The target was the tryptophan RNA-binding attenuation protein from Bacillales.

Target sequence: MLADPVERAHQKRKVRKVSVTISTDDLELPCPHCNGEKYVILNEEKAACPKCDGRGVILTALGQTLLHFIKKHS

Starting antibody Fv: VH: QVQLVQSGAEVKKPGASVKVSCKAFGYTFTDYNMHWVRQAPGQGLEWVGWISPSSGYTNYAQKFQGRVTMTRDTSISTAYMELSRLRSDDTAVYYCAREEIYFNYLDIWGQGTMVTVSS VL: DIQMTQSPSSVSASVGDRVTIACRASESVYDYLNWYQQRPGKAPQLLIYAASLLESGVPSRFSGSGSGTDFTLTINSLQPEDFATYYCQQLYSSSATFGGGTKLEIK

In silico complex, binder last:
């Protein structure tokens, strides 16, 4: 498709709005070390899971990408 | 600047133990897990285990269970790996490597410590 | 433990070539697959994480792809400094495991 030169220049400079739905399942997974429980047993007591720092989740590639983007622009 | 500095080379006889240290600089030691990885001459990388410096929690490769002990001293930002009942096939360079918690990669590595086990 | 199988074990190539290295996991590691470069006499360095994300300072000629069990590292337009050994590594499970390595040699 060949748009006229004016329309093509306008499209290059216009920021296009795009709606994307991202669920938490796209950003994180249950931590496989604690199986989402958030803790491990250390010396017969509960301690925060060291793999996920007690969050119960680890970040996917998309989650990591989004976090780096937010930190870069904050 | 962020770096890991390891103790010097060791020469040991079979049956002895070795304790390698890894001192952290330029970051909060307790915010990251510490892995130990070894490499025999001309061979690939072999994971030994990891330790959480904040809690002291350890996770060892099955091959090393019962022979390896990982510890740390948070007051001097230093991790340790001790391997006992050494044999000649324990001859390797031993690396410490920092894991970004939550993100699952090893971004900073120590320079390596050569441990030679010979009669 | 999750087994990591890396191929080829070595490859001989010339400056300017495109090189592809494969890594296969014995079970899904999702995208938690890292690539490390090790130059002779040096410690490994993180190159790619989360299967496809370049570590800071890594040249764009390096790329990673794949998910689940099958992963690929590609070096476009090979440079003299790229002659090294490359390792894949999963860190999804409680135990990390490395591939056997791929030695990239100058032809």
């Amino acid at each position: 498709m060949l748009a006229d030169p004016v329309e093509r220049a306008h499209q290059k400079r216009k920021v296009r709005k795009v709606s994307v739905t991202i669920s938490t399942d796209d950003l994180e997974l249950p931590c496989p070390h604690c199986n989402g429980e958030k803790y491990v047993i250390l010396n017969e007591e509960k301690a925060a899971c060291p793999k996920c720092d007690g969050r119960g989740v680890i970040l996917t590639a998309l989650g990591q990408t989004l976090l780096h983007f937010i930190k870069k622009h904050s | 600047q962020v770096q890991l500095v390891q103790s010097g080379a060791e020469v040991k006889k079979p049956g002895a133990s070795v304790k390698v240290s890894c001192k952290a600089f330029g970051y909060t030691f307790t915010d990251y897990n510490m892995h130990w990885v070894r490499q025999a001459p001309g061979q690939g990388l072999e994971w030994v285990g990891w330790i959480s410096p904040s809690s002291g929690y350890t996770n060892y490769a099955q091959k090393f269970q019962g022979r390896v002990t990982m510890t740390r001293d948070t007051s001097i930002s230093t991790a340790y790996m001790e391997l006992s009942r050494l044999r000649s096939d324990d001859t390797a360079v031993y690396y410490c490597a920092r894991e970004e918690i939550y993100f699952n990669y090893l971004d900073i590595w120590g320079q390596g410590t050569m441990v030679t086990v010979s009669s | 433990d999750i087994q990591m199988t890396q191929s080829p074990s070595s490859v001989s190539a010339s400056v300017g070539d495109r090189v592809t290295i494969a890594c296969r996991a014995s079970e899904s590691v999702y995208d938690y697959l890292n690539w490390y470069q090790q130059r002779p006499g040096k410690a490994p360095q993180l190159l790619i994480y989360a299967a496809s994300l370049l570590e800071s300072g890594v040249p764009s000629r390096f790329s990673g792809s794949g998910s689940g069990t099958d992963f690929t590292l590609t070096i476009n337009s090979l440079q003299p400094e790229d002659f090294a050994t490359y390792y894949c590594q999963q860190l999804y499970s409680s135990s990390a495991t490395f591939g056997g390595g791929t030695k990239l040699e100058i032809k």

All structures and changes in binding here were predicted, not measured.

Round 1 tried H:N33Y (H: and L: mark the binder's heavy and light chains, each numbered sequentially; target residues have no prefix). The CDR-H1 asparagine hydrogen-bonded to the P50 backbone. Predicted affinity fell sharply, and the edit was dropped. No reliable pose emerged; perhaps the ring could not fit where the small amide had.

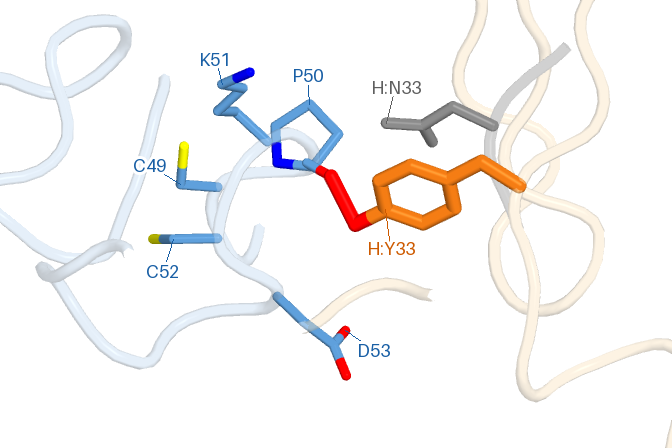
H:N33Y beside target P50 and K51, with the old side chain gray, the new one orange and target residues blue. Only one of the repeated predictions is pictured each time, with dashes for its possible hydrogen bonds; the text follows the consensus of the predictions, so the two can differ.

Round 2 applied H:S52T/H:I101Y/L:Y49W/L:S94G. The old residues touched P50, C52 and D53, Q64, and H33, respectively. This yielded a looser predicted binder and was discarded. The first three largely kept their partners, but glycine gave up the H33 hydrogen bond and H:F103 lost contacts with L59 and Q64, either of which could have hurt.

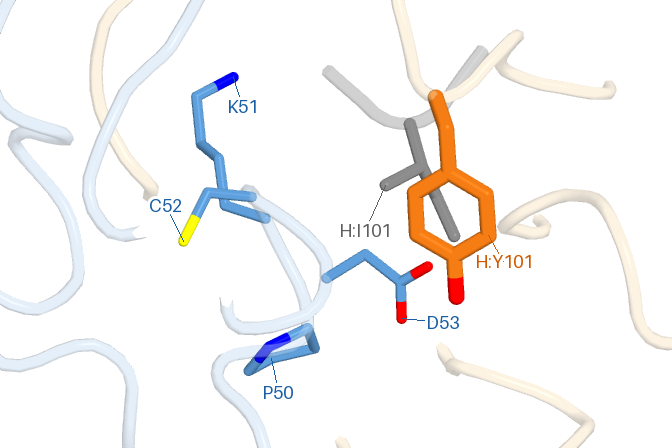
H:I101Y beside target C52 and D53.

Round 3 was H:N33V/H:E99G/L:Y49L/L:L91W. H:N33 bonded to P50, L:Y49 lay against Q64, and K51 was held by an H:E99 salt bridge and the L:L91 backbone. The prediction suggested about the same binding, so the starting design stayed. H:V33 rested on P50 and L:W91 kept the backbone bond, while the other two lost contact. The salt bridge was apparently dispensable or compensated for.

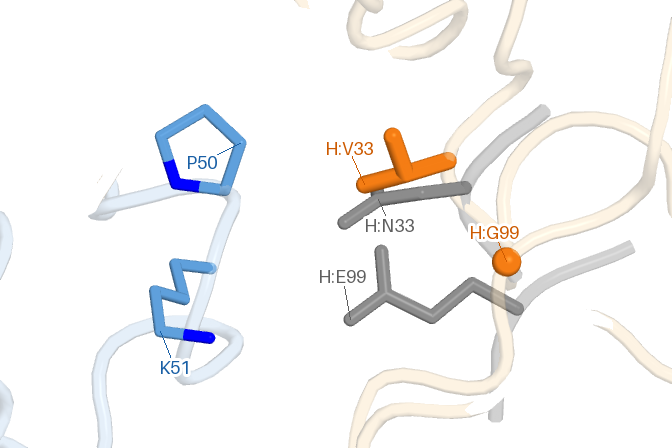
H:N33V/H:E99G beside target P50 and K51.

Round 4 made H:I101M/H:F103E/L:Y30N/L:L53D. H:I101 had touched C52 and D53, H:F103 lay against L59, Q64 and L67, L:Y30 met L29, and L:L53 grazed the helix around Q64. The computed outcome was a steep decline, with no dependable pose, and nothing was kept. A carboxylate facing leucines at H:103 was a plausible culprit, though never tested alone.

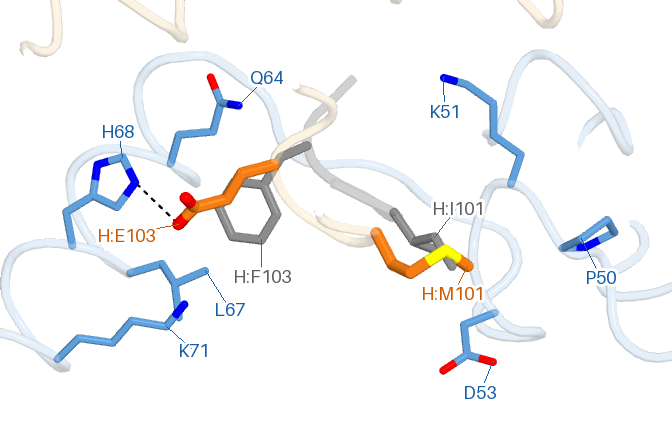
H:F103E/H:I101M with target D53, Q64, L67 and H68.

Round 5 tried L:D31S in CDR-L1, where aspartate sat against A61 and bonded to its backbone. Predicted binding improved, making this the best design so far. Serine stayed on A61 but bonded to Q64. L:Y32 and L:A50 also gained Q64 and L:L53 reached H68, although CDR-H3 lost some packing on C52 and L59. A smaller, neutral residue probably let the light chain settle against the helix.

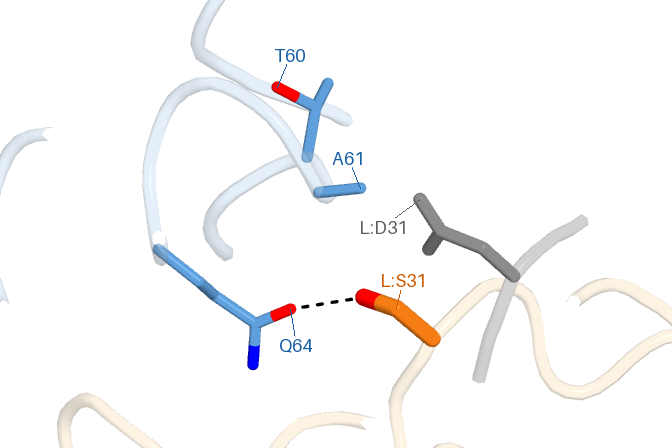
L:D31S beside target T60, A61 and Q64.

Round 6 brought H:G56L/H:Y57W/H:N104P/L:S31I. H:G56 and H:N104 only brushed L42 and K51, H:Y57 bonded to H33 and covered V40 and P50, and L:S31 bonded to Q64. Relative to the best design so far, expected affinity was much lower, and the edits were rejected. No trustworthy pose showed why, but crowding in CDR-H2, a proline-strained CDR-H3 or lost hydrogen bonds were all possible.

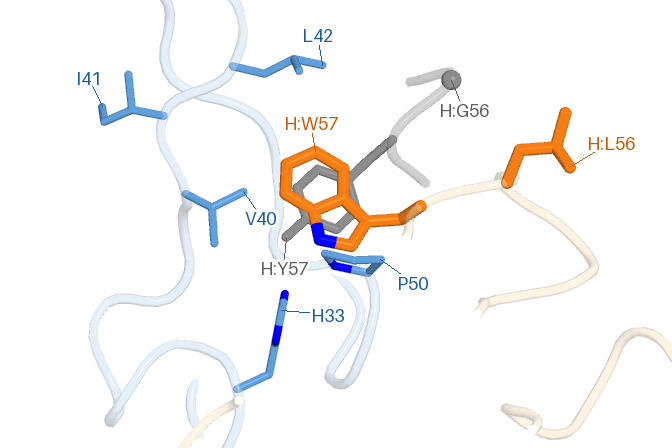
H:Y57W/H:G56L with target H33, V40, L42 and P50.

Round 7 applied H:N104M/H:Y105S/L:S94D/L:S95P. H:N104 skimmed K51, L:S94 bonded to H33, and the others had no lasting contact. The result was a roughly equivalent predicted binder, which was not adopted. Methionine reached I58, and K51 gained contacts with H:W50 and H:E99, but CDR-L3 lost its hydrogen bonds to K51 and H33. Gains and losses may have cancelled.

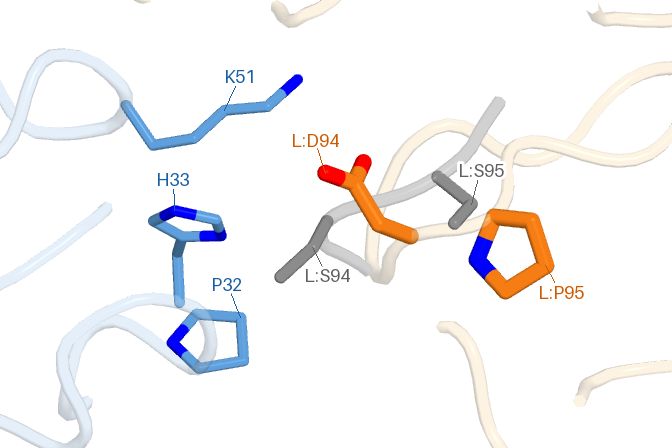
L:S94D/L:S95P beside target P32, H33 and K51.

Round 8 was L:Y30R/L:Y32S/L:Y49I/L:S94Q. L:Y30 touched L29, while L:Y32 lay across I58, L59 and Q64 and bonded to the L59 backbone. L:Y49 and L:S94 bonded to H68 and H33. Modelling suggested far poorer binding, without a settled pose, and the set was dropped. Removing the well-connected L:Y32 ring may have mattered most.

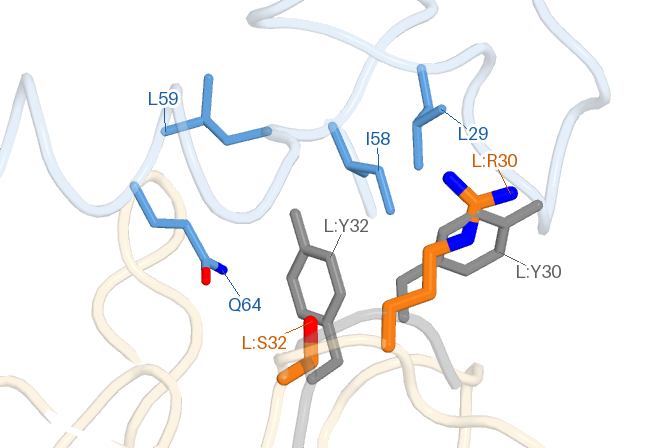
L:Y32S/L:Y30R with target L29, I58, L59 and Q64.

Round 9 made H:I101V/H:N104F/L:Y49L/L:Y92F. Beforehand, H:I101 touched D53, H:N104 grazed K51, L:Y49 bonded to H68, and the L:Y92 ring covered P32 and I58. The predicted outcome was an improvement, and all four were carried forward. H:F104 packed against K51 and I58 and L:F92 added L29, while H:V101 and L:L49 made only glancing contact. Better coverage of the nonpolar patch around I58 probably outweighed the lost bond.

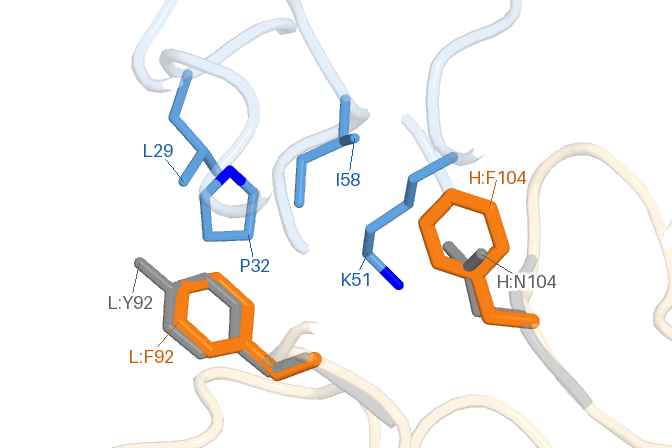
L:Y92F/H:N104F with target L29, P32, K51 and I58.

Round 10 tried H:V101K/H:F104W/H:Y105S/L:Y30E. H:F104 lay on K51 and I58, H:V101 and L:Y30 skimmed R55 and L29, and H:Y105 had no regular partner. Binding was predicted to improve, and this became the best design so far. Tryptophan added P32 and a hydrogen bond to the K51 backbone; the other new residues touched little or nothing. K51 also traded CDR-L3 backbone bonds for H:W50 packing and the H:E99 salt bridge. The indole, with its broad face and NH donor, was a likely contributor, but no variant isolated it.

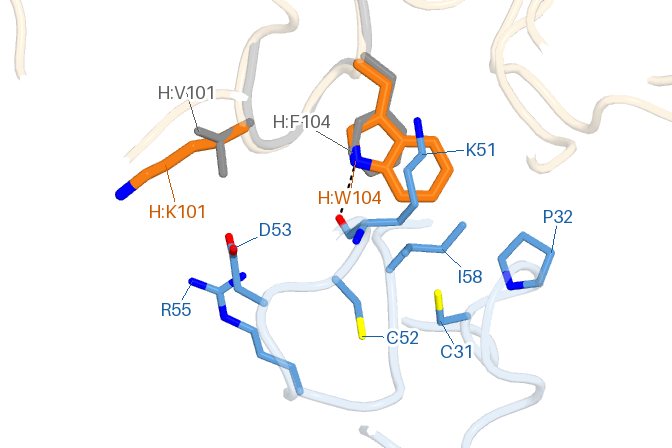
H:F104W/H:V101K with target P32, K51, D53 and I58.

Round 11 considered H:M34I, at a CDR-H1 position with no persistent target contact. Computed affinity was essentially neither raised nor lowered, and methionine stayed. Isoleucine made no lasting contact either, which probably explained the indifference.

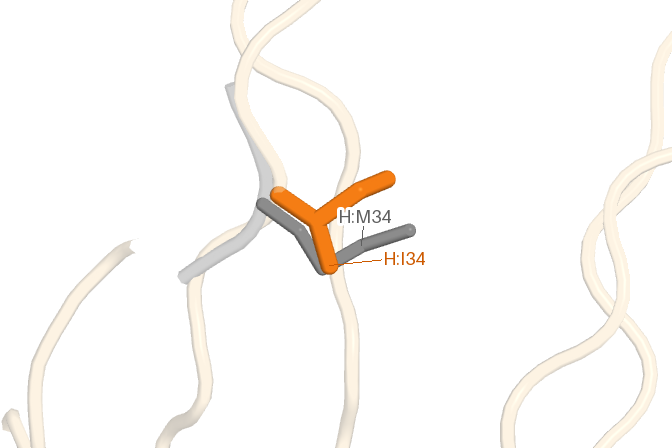
H:M34I, with no target residue near enough to draw.

Round 12 applied H:Y57L/H:E100W/L:L49T/L:S94L. H:Y57 and L:S94 both bonded to H33, with the tyrosine also spanning V40, L42 and P50. H:E100 and L:L49 brushed K71 and H68. This yielded a much looser predicted binder and was discarded. H:L57 kept only L42, L:L94 met P50 and K51, and the other two lost touch. H:N33 and H:W50 shed contacts too. Leucines cannot replace hydroxyl hydrogen bonds, and releasing H33 probably cost more than a new H:K101 salt bridge to D53 returned.

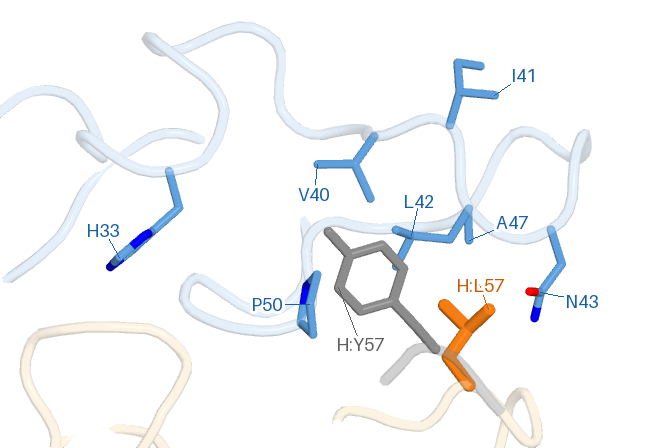
H:Y57L with target H33, V40, L42 and P50.

Round 13 was H:W50L/L:S31L/L:Y32W/L:L91A. H:W50 covered H33, P50 and K51, L:S31 and L:Y32 bonded to Q64 and the L59 backbone, and L:L91 grazed K51. The prediction suggested far poorer binding, and none was kept. There was no credible pose to inspect, but shrinking one broad contact while crowding CDR-L1 and removing its hydroxyls could have unseated the binder.

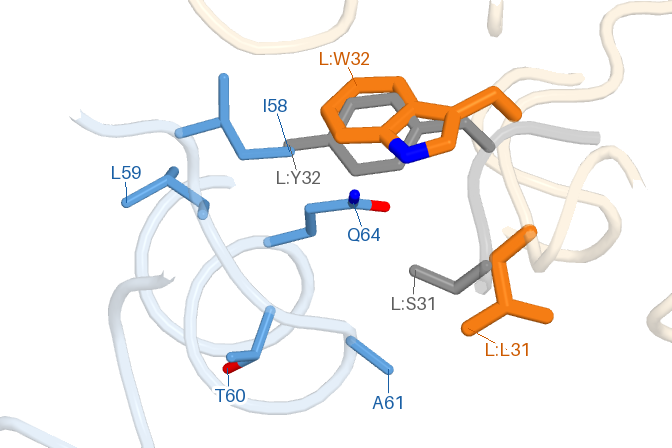
L:Y32W/L:S31L with target I58, L59, A61 and Q64.

Round 14 made L:S93K in CDR-L3, where serine had no stable partner. The computed outcome was no real change, so serine remained. Lysine only flicked past P32 and K51, seemingly too lightly to help, and H:Y102 lost R55 without evident cost.

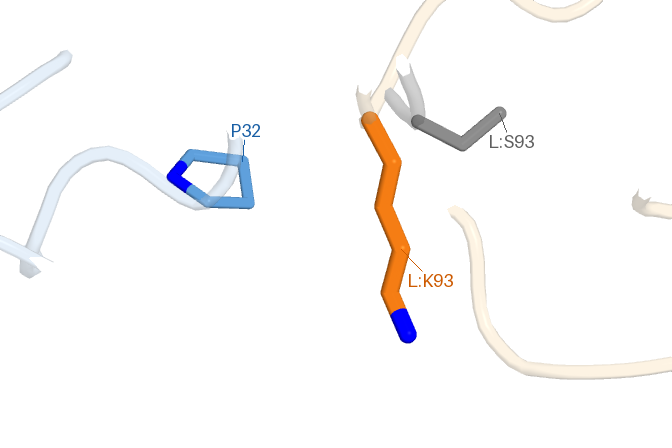
L:S93K beside target P32.

Round 15 tried H:W50Q/H:Y57M/H:Y102D/L:F92Y. The two CDR-H2 rings shared H33 and P50, H:Y102 lay against R55 and L67, and L:F92 covered L29, P32 and I58. Predicted binding deteriorated greatly, and the edits were rejected. H:Q50 lost contact, H:M57 kept only L42 and P50, and L:Y92 only P32. H:D102 formed salt bridges with R55 and K71, but these apparently could not make up for the lost aromatic packing and the broken H:E99 bridge.

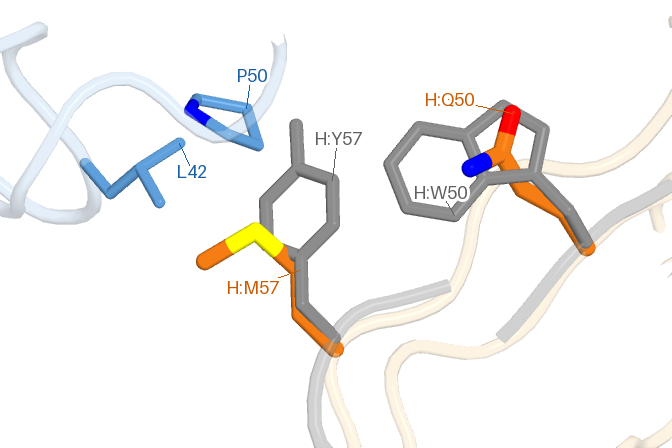
H:Y57M/H:W50Q with target L42 and P50, the old binder laid onto the new pose.

The best design overall came from round 10 and carried H:I101K/H:N104W/H:Y105S/L:Y30E/L:D31S/L:Y49L/L:Y92F. It was predicted to bind far better than the start, with a confidently modelled interface.

Final sequence: VH: QVQLVQSGAEVKKPGASVKVSCKAFGYTFTDYNMHWVRQAPGQGLEWVGWISPSSGYTNYAQKFQGRVTMTRDTSISTAYMELSRLRSDDTAVYYCAREEKYFWSLDIWGQGTMVTVSS VL: DIQMTQSPSSVSASVGDRVTIACRASESVESYLNWYQQRPGKAPQLLILAASLLESGVPSRFSGSGSGTDFTLTINSLQPEDFATYYCQQLFSSSATFGGGTKLEIK

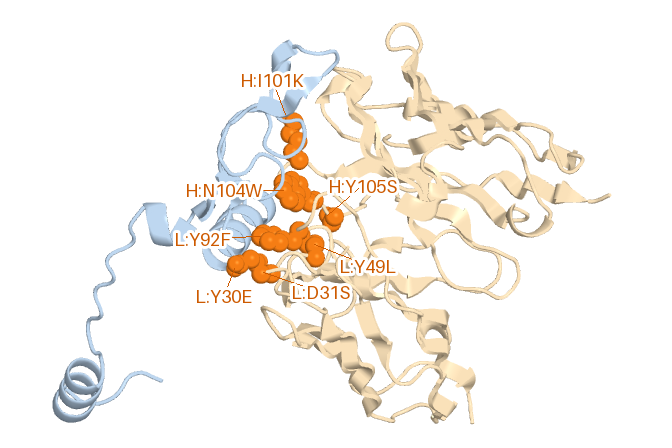
The final complex, with the target pale blue, the binder pale orange and side chains that differ from the start as orange spheres.

The predictions favored aromatic cover over the target's loops and strands: H:W104 and L:F92 around P32 and I58, and H:W50 and H:Y57 around H33 and P50. Along the helix from A61 to K71, they favored rings at H:F103 and L:Y32 beside a small, neutral hydrogen bonder at L:S31, the only gain traced to a single edit. Compact polar residues suited H:N33 and L:S94, facing the P50 backbone and H33, while H:E99 paired with K51 but looked replaceable in at least one combination.

There appeared to be more freedom at H:34, H:101, H:105, L:30, L:49 and L:93. The predictions argued against a bulky ring at H:33 and, on the evidence of combined edits only, against enlarging L:31 or trading the central aromatics for smaller or charged side chains, even when new salt bridges formed.